Mutating a nanobody against a Bosea DUF6968 protein

The starting design is a nanobody (VHH) of 123 residues that lies across helices and loops of its target, a DUF6968 domain-containing protein from Bosea sp. Leaf344. All structures and outcomes here are computed, with each design judged at its modelled interface, and nothing has been measured.

Target sequence: MKILERVLHYSAKERAFEIPISIDLPVQGERDWSCLYRIGWPDGTHNGSGYGLDGMQALMLALQAIGADIYTSAYHRSGRLSWLDLGDGYGFPVPKTISHLLIGTDAAAIEAPR

Starting nanobody: QVQLQESGGGLVQAGGSLRLSCTTSGLTSRIIAISWFRQAPGEEREFVGAIFMNGAPPDYADSVKGRFTISRDNAKNTFYLQMNSLKTEDTAVYYCAAAVLPDSPDDDDYDYWGQGTQVTVSS

In silico complex, binder last:
């Protein structure tokens, strides 16, 4: 059951694409919680999950997984992917050890808390 | 539930080469990136480079581009930092780190670190 969504924009040479990102309601499994997410890339939908001790942690980890998928994608590397404006970031966190990838407001958001 | 073990550190003359290894174990299927960092005495920890499980090109700090190369051996869950043309400025403790999507209730950390290995470059 989808509970959250965001749309990114990708400006290919010949056309523009909308890139839907969705997060499902976290669900309790046998040993942990899982939070499914989906990224609708032009070349194929990517499905993933965050896992956690509770639904809140599963959601937080799903957000970081989305950030990691975006920032390591060829779409990000092209310089043509945006949420609001090119270079502003996408509003997703990443794990600390790959935080060098962050741009714009995403990079600024990690400077205040340590 | 990921463990990382660095090896291969030591003393080397400037201009020389050294290869560090990072062996991963535990629940390694949830690793999304392996990064190398270094820290010299009195300095903040510095990003050196990263390799990504999704096949994205490796990333390197400007200070090491063209001299350092990250690679992996999938059969052994081992990652390498090949350091060539070493300079005295490269002297530091080198750490490997894993960015992980935890799949265990006991994990409250997204990043796992090795213990570090000392690299000393003499003139």

Numbering runs sequentially along each chain, not by an antibody scheme. CDR1, CDR3 and the framework meet the target loop from Pro95 to Thr97, while CDR2 faces the target's Thr72, Arg77, His100 and Leu101. CDR3 also extends over the target's Asp32, Tyr51 and Leu53 and the helix bearing Leu61, Gln64 and Ala65. Mutations are always in the nanobody, and each variant is built on and compared with the incumbent, the best design so far.

What does Phe52Tyr/Tyr110Ser do to the starting design?

Prediction: Binding is greatly improved in the model, and this variant becomes the incumbent. In CDR2, Tyr52 keeps the phenylalanine's packing against the target's Thr72 and Leu101 and adds a hydrogen bond to its His100, while the nanobody's Asp59 loses its own bond to that histidine. In CDR3, Tyr110 lay against the target's Leu61 and Gln64, whereas the small serine hydrogen-bonds to Gln64 and touches Pro95. Both new hydroxyls appear well placed, but neither mutation can be credited alone.

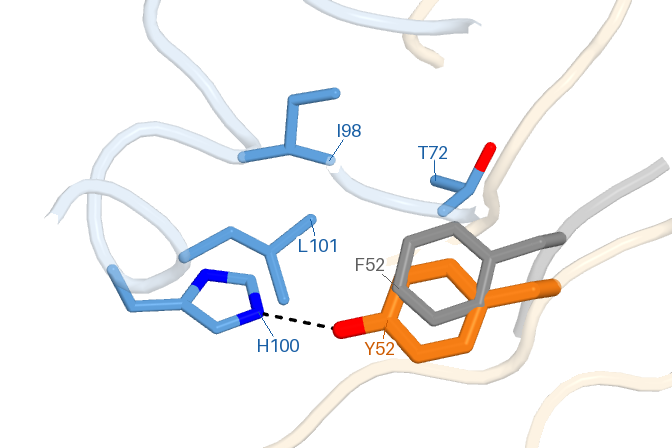
Phe52Tyr beside target Thr72, Ile98, His100 and Leu101, with the old side chain gray, the new one orange and the target's residues blue. The close-ups each come from a single predicted structure, whose polar contacts are dashed; only those that persist from model to model count as bonds in the text.

How does Asp59Glu in CDR2 fare?

Prediction: The computed affinity is lower. Either acid only grazes the target's His100 and Leu101, so the extra methylene finds no new partner. Nearby, the nanobody's Ala56 gains contact with target Arg77, but Tyr52 comes away from target Thr72. The longer side chain may unsettle the fit of CDR2.

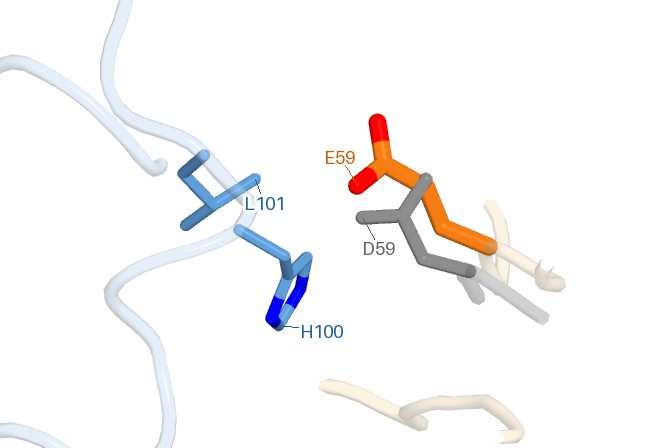
Asp59Glu with target His100 and Leu101.

What follows from Tyr52Lys/Asp59Gly, both in CDR2?

Prediction: The variant comes out far behind. The nanobody adopts another pose, in which Lys52 bonds to the backbone of target Glu18 and touches Pro42, and Gly59 has no lasting contact. A flexible, charged lysine is probably a poor substitute for a ring lying on the target's Thr72 and Leu101, though the glycine may share the blame.

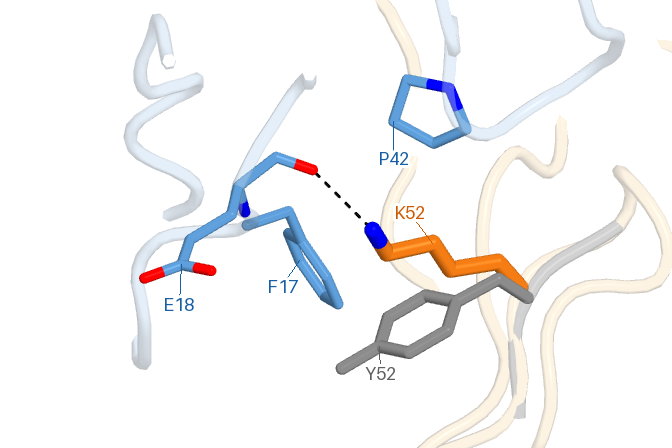
Tyr52Lys in an overlay of the two designs, with target Phe17, Glu18 and Pro42.

What happens with Ala97Gln, at the base of CDR3?

Prediction: This is expected to be a much weaker binder. The nanobody's Ala97 sits against the target's Thr97. With glutamine the nanobody docks differently, and the new side chain only brushes target Glu14. The original site probably lacks room for a long polar group.

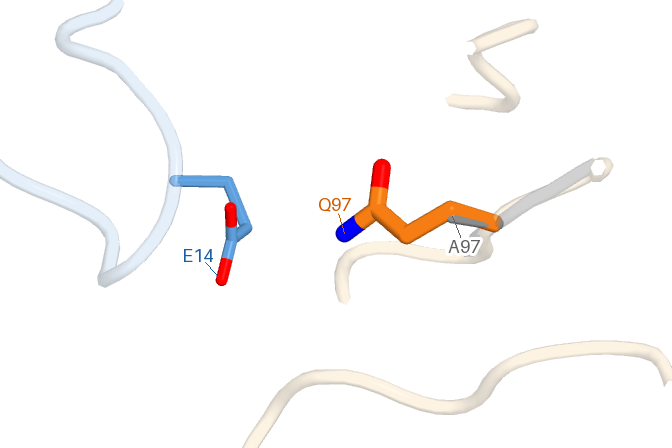
Ala97Gln in an overlay of the two designs, with target Glu14.

And Ala99Asn, a little further along CDR3?

Prediction: Affinity is predicted to be much lower. Ala99 rests its methyl group on the target's Pro95, and with asparagine no reliable binding arrangement emerges. An amide is larger and needs hydrogen-bond partners, which a proline ring is ill suited to supply.

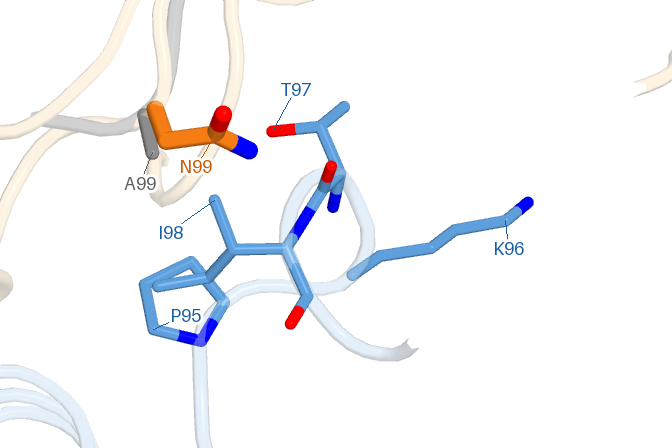
Ala99Asn overlaid on the incumbent, with target Pro95, Lys96, Thr97 and Ile98.

How does Ser35Arg/Ala50Pro compare?

Prediction: It falls far behind in the prediction. Ser35 in CDR1 hydrogen-bonds to the backbone of target Thr97, and Ala50 in CDR2 lies just within reach of target His100. The variant cannot be placed on the target with confidence. Arginine may be too long for the serine's space, and proline may distort its strand; either could be responsible.

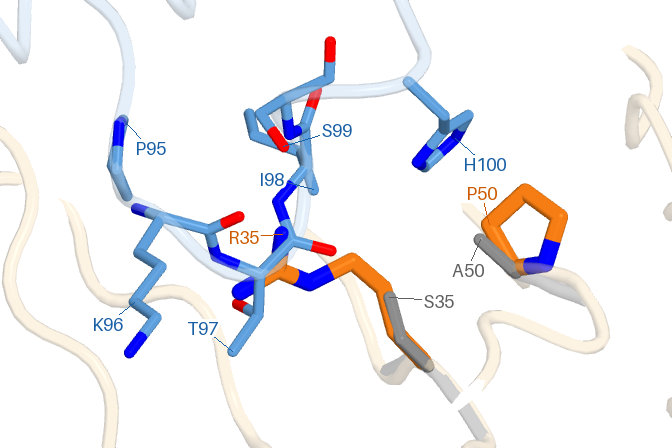
Ser35Arg/Ala50Pro overlaid on the incumbent, with the target stretch from Pro95 to His100.

What is the effect of Ala97Ile?

Prediction: Modelled binding is sharply reduced. The alanine's contact with target Thr97 gives way to a complex with no dependable pose. Since nonpolar isoleucine fares as poorly as polar glutamine, size seems the likelier obstacle.

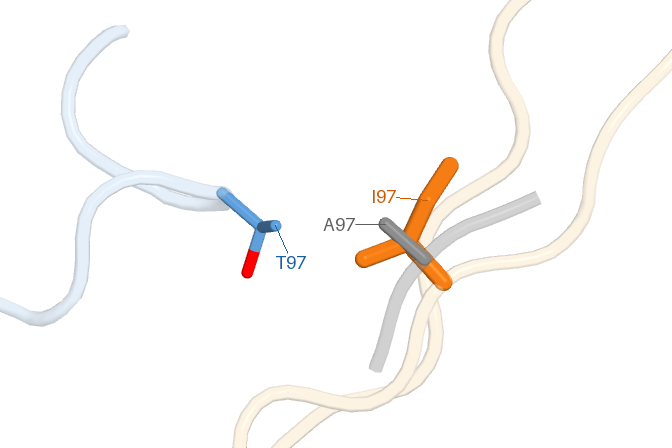
Ala97Ile with target Thr97.

What about Pro105Ala in CDR3?

Prediction: Predicted affinity is higher, and the variant takes over as incumbent, now carrying Tyr52, Ala105 and Ser110. In the previous incumbent, Pro105 leaned on the target's Arg31. Ala105 instead fits against target Asp32 and hydrogen-bonds to it through its own backbone. Proline has no backbone NH, so the mutation plausibly frees a donor for the aspartate. Elsewhere in CDR3, Ala99 gains contact with target Ile98 and Pro102 leaves target Leu61.

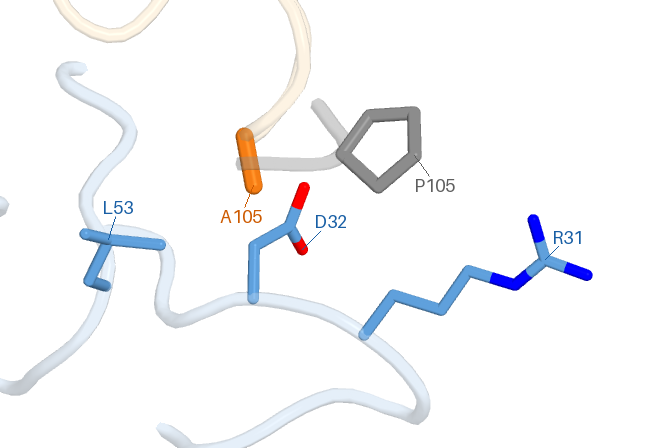
Pro105Ala with target Arg31, Asp32 and Leu53.

Where does Ala99Asp leave the design?

Prediction: A much weaker binder is expected. Ala99 now nestles against the target's Pro95 and Ile98, but the aspartate variant shifts to a pose with residue 99 on target Phe17. Burying a larger, charged group between those nonpolar side chains is probably costly.

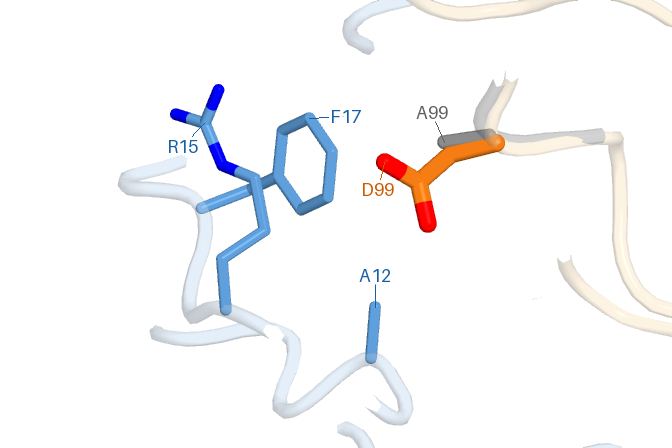
Ala99Asp in an overlay of the two designs, with target Ala12, Arg15 and Phe17.

What does Tyr52His do in CDR2?

Prediction: The computed affinity drops steeply. Tyrosine covers the target's Thr72 and Leu101 and bonds to its His100, whereas His52 ends up against target Phe17 in another docking arrangement. Phenylalanine held the original site, so the smaller, more polar imidazole probably offers too little hydrophobic surface.

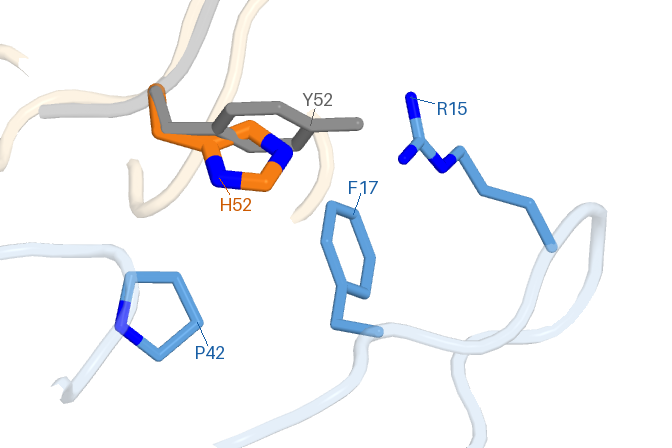
Tyr52His in an overlay of the two designs, with target Arg15, Phe17 and Pro42.

How does the CDR3 pair Ala97Val/Pro102Gln perform?

Prediction: Predicted binding is greatly reduced. Val97 still touches target Thr97, and position 102 stays peripheral, skimming the target's Ser49 and Tyr51 as proline and its Tyr51 and Leu61 as glutamine. The nanobody's Ile32 and Ala56 gain contacts with target Pro95 and Thr72, respectively. However, Ala99 loses target Ile98, and Ser110 and Asp111 lose target Pro95. Valine may push the target loop away, or removing proline may loosen CDR3.

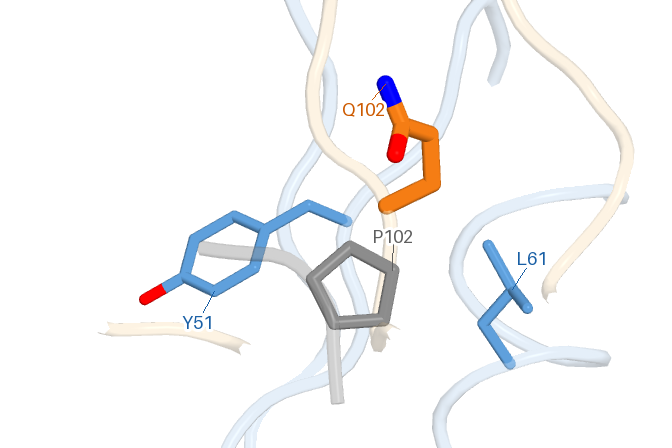
Pro102Gln with target Tyr51 and Leu61.

What comes of Tyr52Lys/Ser110Ile?

Prediction: This pair comes out far behind in the model. The tyrosine's contacts are lost, as is the serine's hydrogen bond to target Gln64, which an isoleucine side chain cannot make. The nanobody relocates, with Lys52 again at the target's Glu18 backbone and Pro42, and Ile110 against its Ala12, Lys13 and Arg80. The recurrence casts suspicion on lysine, although it is not tested alone.

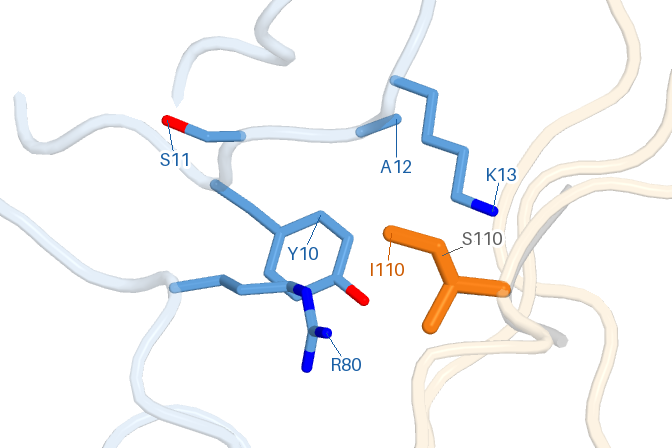
Ser110Ile in an overlay of the two designs, with target Tyr10, Ser11, Ala12, Lys13 and Arg80.

What is the result of Asn54Thr/Ser104Tyr?

Prediction: Predicted affinity is far lower. In CDR2, Thr54 keeps the asparagine's hydrogen bond to the backbone of target Thr72 and also packs against that residue. In CDR3, Ser104 hardly reached the target's Asp32 and Tyr51, whereas Tyr104 bonds to Asp32 and spreads over it, Tyr51, Gly52 and Leu53. The nanobody's Pro102 also regains target Leu61. Yet its Phe37 and Ala97 lose target Thr97, and Asp59 loses target His100. Added contact at the edge may lever the nanobody off the centre of the site.

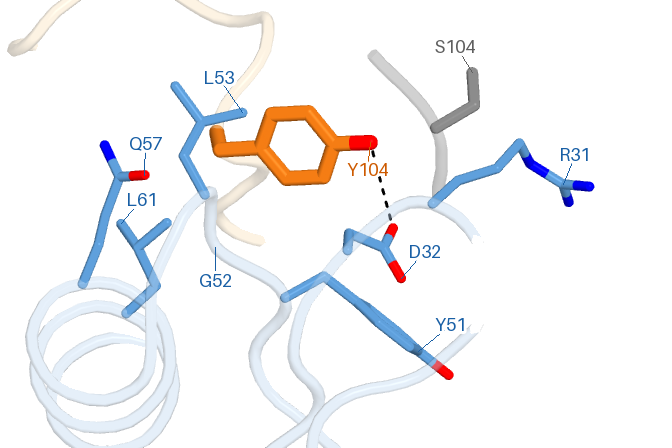
Ser104Tyr in an overlay of the two designs, with target residues including Asp32, Tyr51, Gly52 and Leu53.

How does Ala33Tyr/Leu101Val turn out?

Prediction: It is expected to bind far more weakly. Ala33 in CDR1 was just touching target Ile98, and Leu101 in CDR3 rested on target Ala65. The variant sits differently, with Tyr33 on the target's Arg15 and Phe17, and Val101 on its Tyr10, Ala74 and Tyr75. Tyrosine may crowd the original site, or valine may be too short to reach the helix.

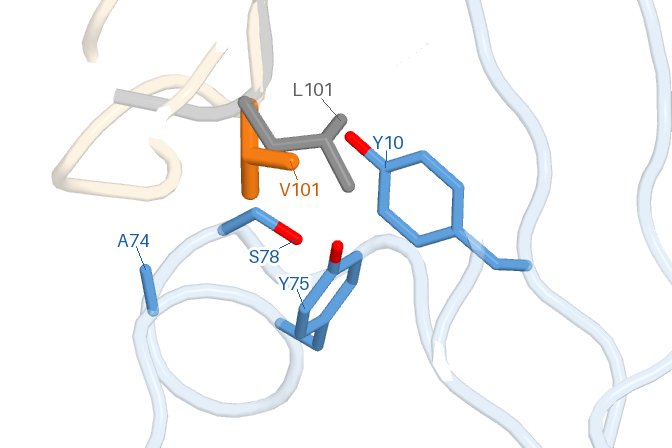
Leu101Val in an overlay of the two designs, with target Tyr10, Ala74, Tyr75 and Ser78.

What happens when CDR3 carries Ala97Thr/Ala99Leu?

Prediction: Binding is heavily reduced in the prediction. The alanines lay against the target's Pro95, Thr97 and Ile98, and their replacements yield no trustworthy complex. Leucine is nonpolar and threonine only modestly larger than alanine, so the result again suggests limited space, without showing which mutation matters more.

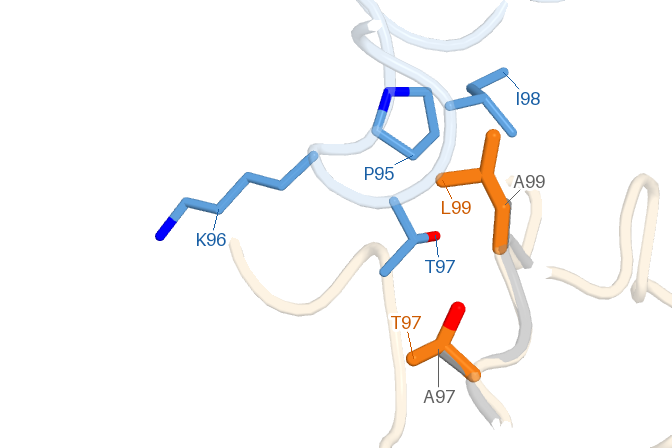
Ala97Thr/Ala99Leu overlaid on the incumbent, with target Pro95, Lys96, Thr97 and Ile98.

What does Ala56Ser bring to CDR2?

Prediction: Predicted binding is essentially unchanged, and the incumbent keeps Ala56. The alanine touches target Arg77, while serine hydrogen-bonds to the backbone of target Thr72. One modest contact seems to be traded for another of similar worth.

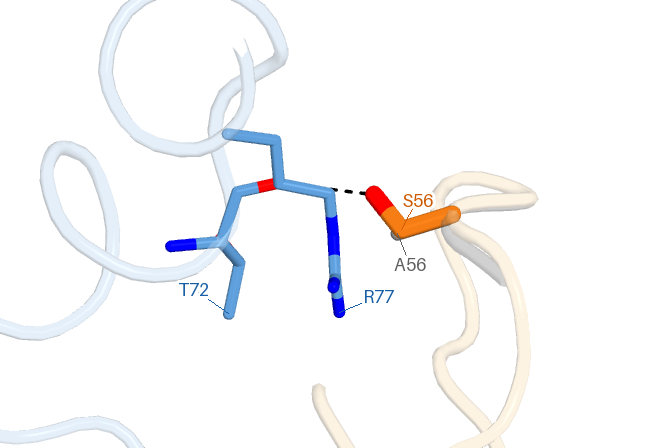
Ala56Ser with target Thr72 and Arg77.

How does Asp103Glu/Asp111Glu in CDR3 compare?

Prediction: The variant comes out behind. Residue 103 only skims target Tyr51 in either form. Asp111, however, fits against the target's Pro95, Lys96 and Thr97, hydrogen-bonding to the backbone of Lys96 and Thr97 and to the threonine side chain. Glu111 keeps only the packing on Lys96. A new bond from the nanobody's Ala99 backbone to target Thr97, and contact between Pro102 and target Leu61, do not compensate. Glutamate at 111 probably overshoots the loop, though the mutations are not separated.

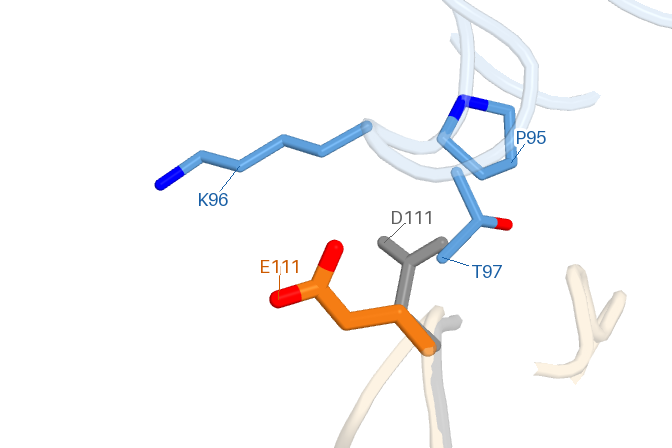
Asp111Glu with target Pro95, Lys96 and Thr97.

What is the effect of Ala99Trp?

Prediction: The modelled affinity is much lower. Where alanine tucked against the target's Pro95 and Ile98, tryptophan leaves the nanobody without a credible pose. Together with asparagine, aspartate and leucine, this suggests that the space suits little more than a methyl group, whatever the chemistry.

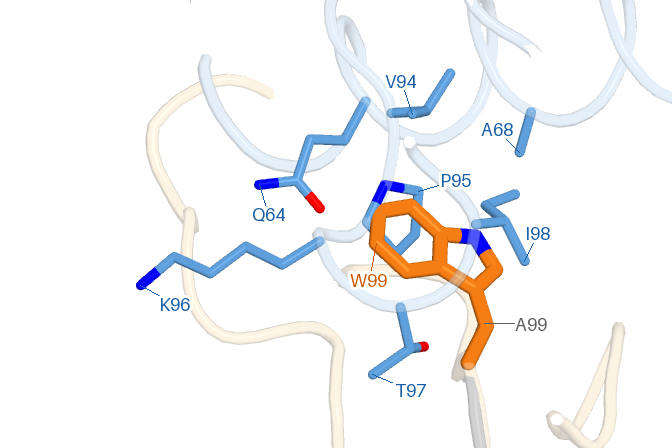
Ala99Trp overlaid on the incumbent, with target Gln64, Ala68 and the stretch from Val94 to Ile98.

The best design overall is Phe52Tyr/Pro105Ala/Tyr110Ser. Its interface is modelled with confidence, and its predicted affinity is far higher than that of the starting design.

Final nanobody: QVQLQESGGGLVQAGGSLRLSCTTSGLTSRIIAISWFRQAPGEEREFVGAIYMNGAPPDYADSVKGRFTISRDNAKNTFYLQMNSLKTEDTAVYYCAAAVLPDSADDDDSDYWGQGTQVTVSS

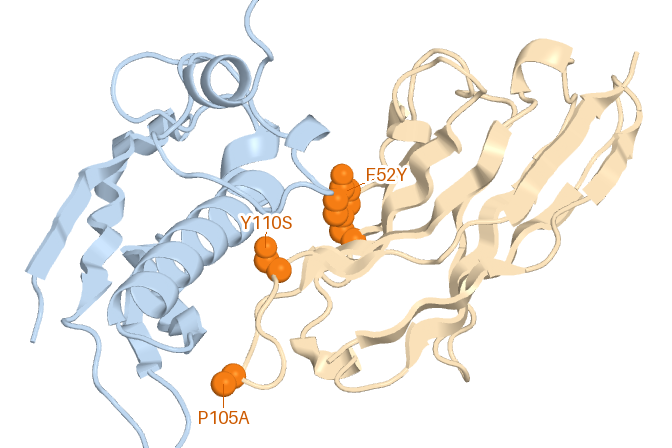
The final complex, with the target pale blue, the nanobody pale orange and the side chains that differ from the start as orange spheres.

The predictions favor a close fit around the target loop from Pro95 to Ile98. On the nanobody, that means alanines at 97 and 99, a short acid at 111 and Ser35 to hydrogen-bond with the loop, and framework Phe37 and Trp113 against target Thr97.

On one side of this centre, they favor a large aromatic at nanobody position 52, with tyrosine covering the target's Thr72 and Leu101 and bonding to its His100. Asp59 is preferred to glutamate and forms a salt bridge with target Arg77 in the final model, while position 56 accepts alanine or serine. On the other side, alanine at 105 offers its backbone to target Asp32, and serine at 110, introduced together with Tyr52, reaches target Gln64.

The predictions argue against enlarging nanobody position 97 or 99, placing histidine or lysine at 52, lengthening the acid at 59 or 111, and gaining peripheral contacts at the expense of those around the target's Thr97.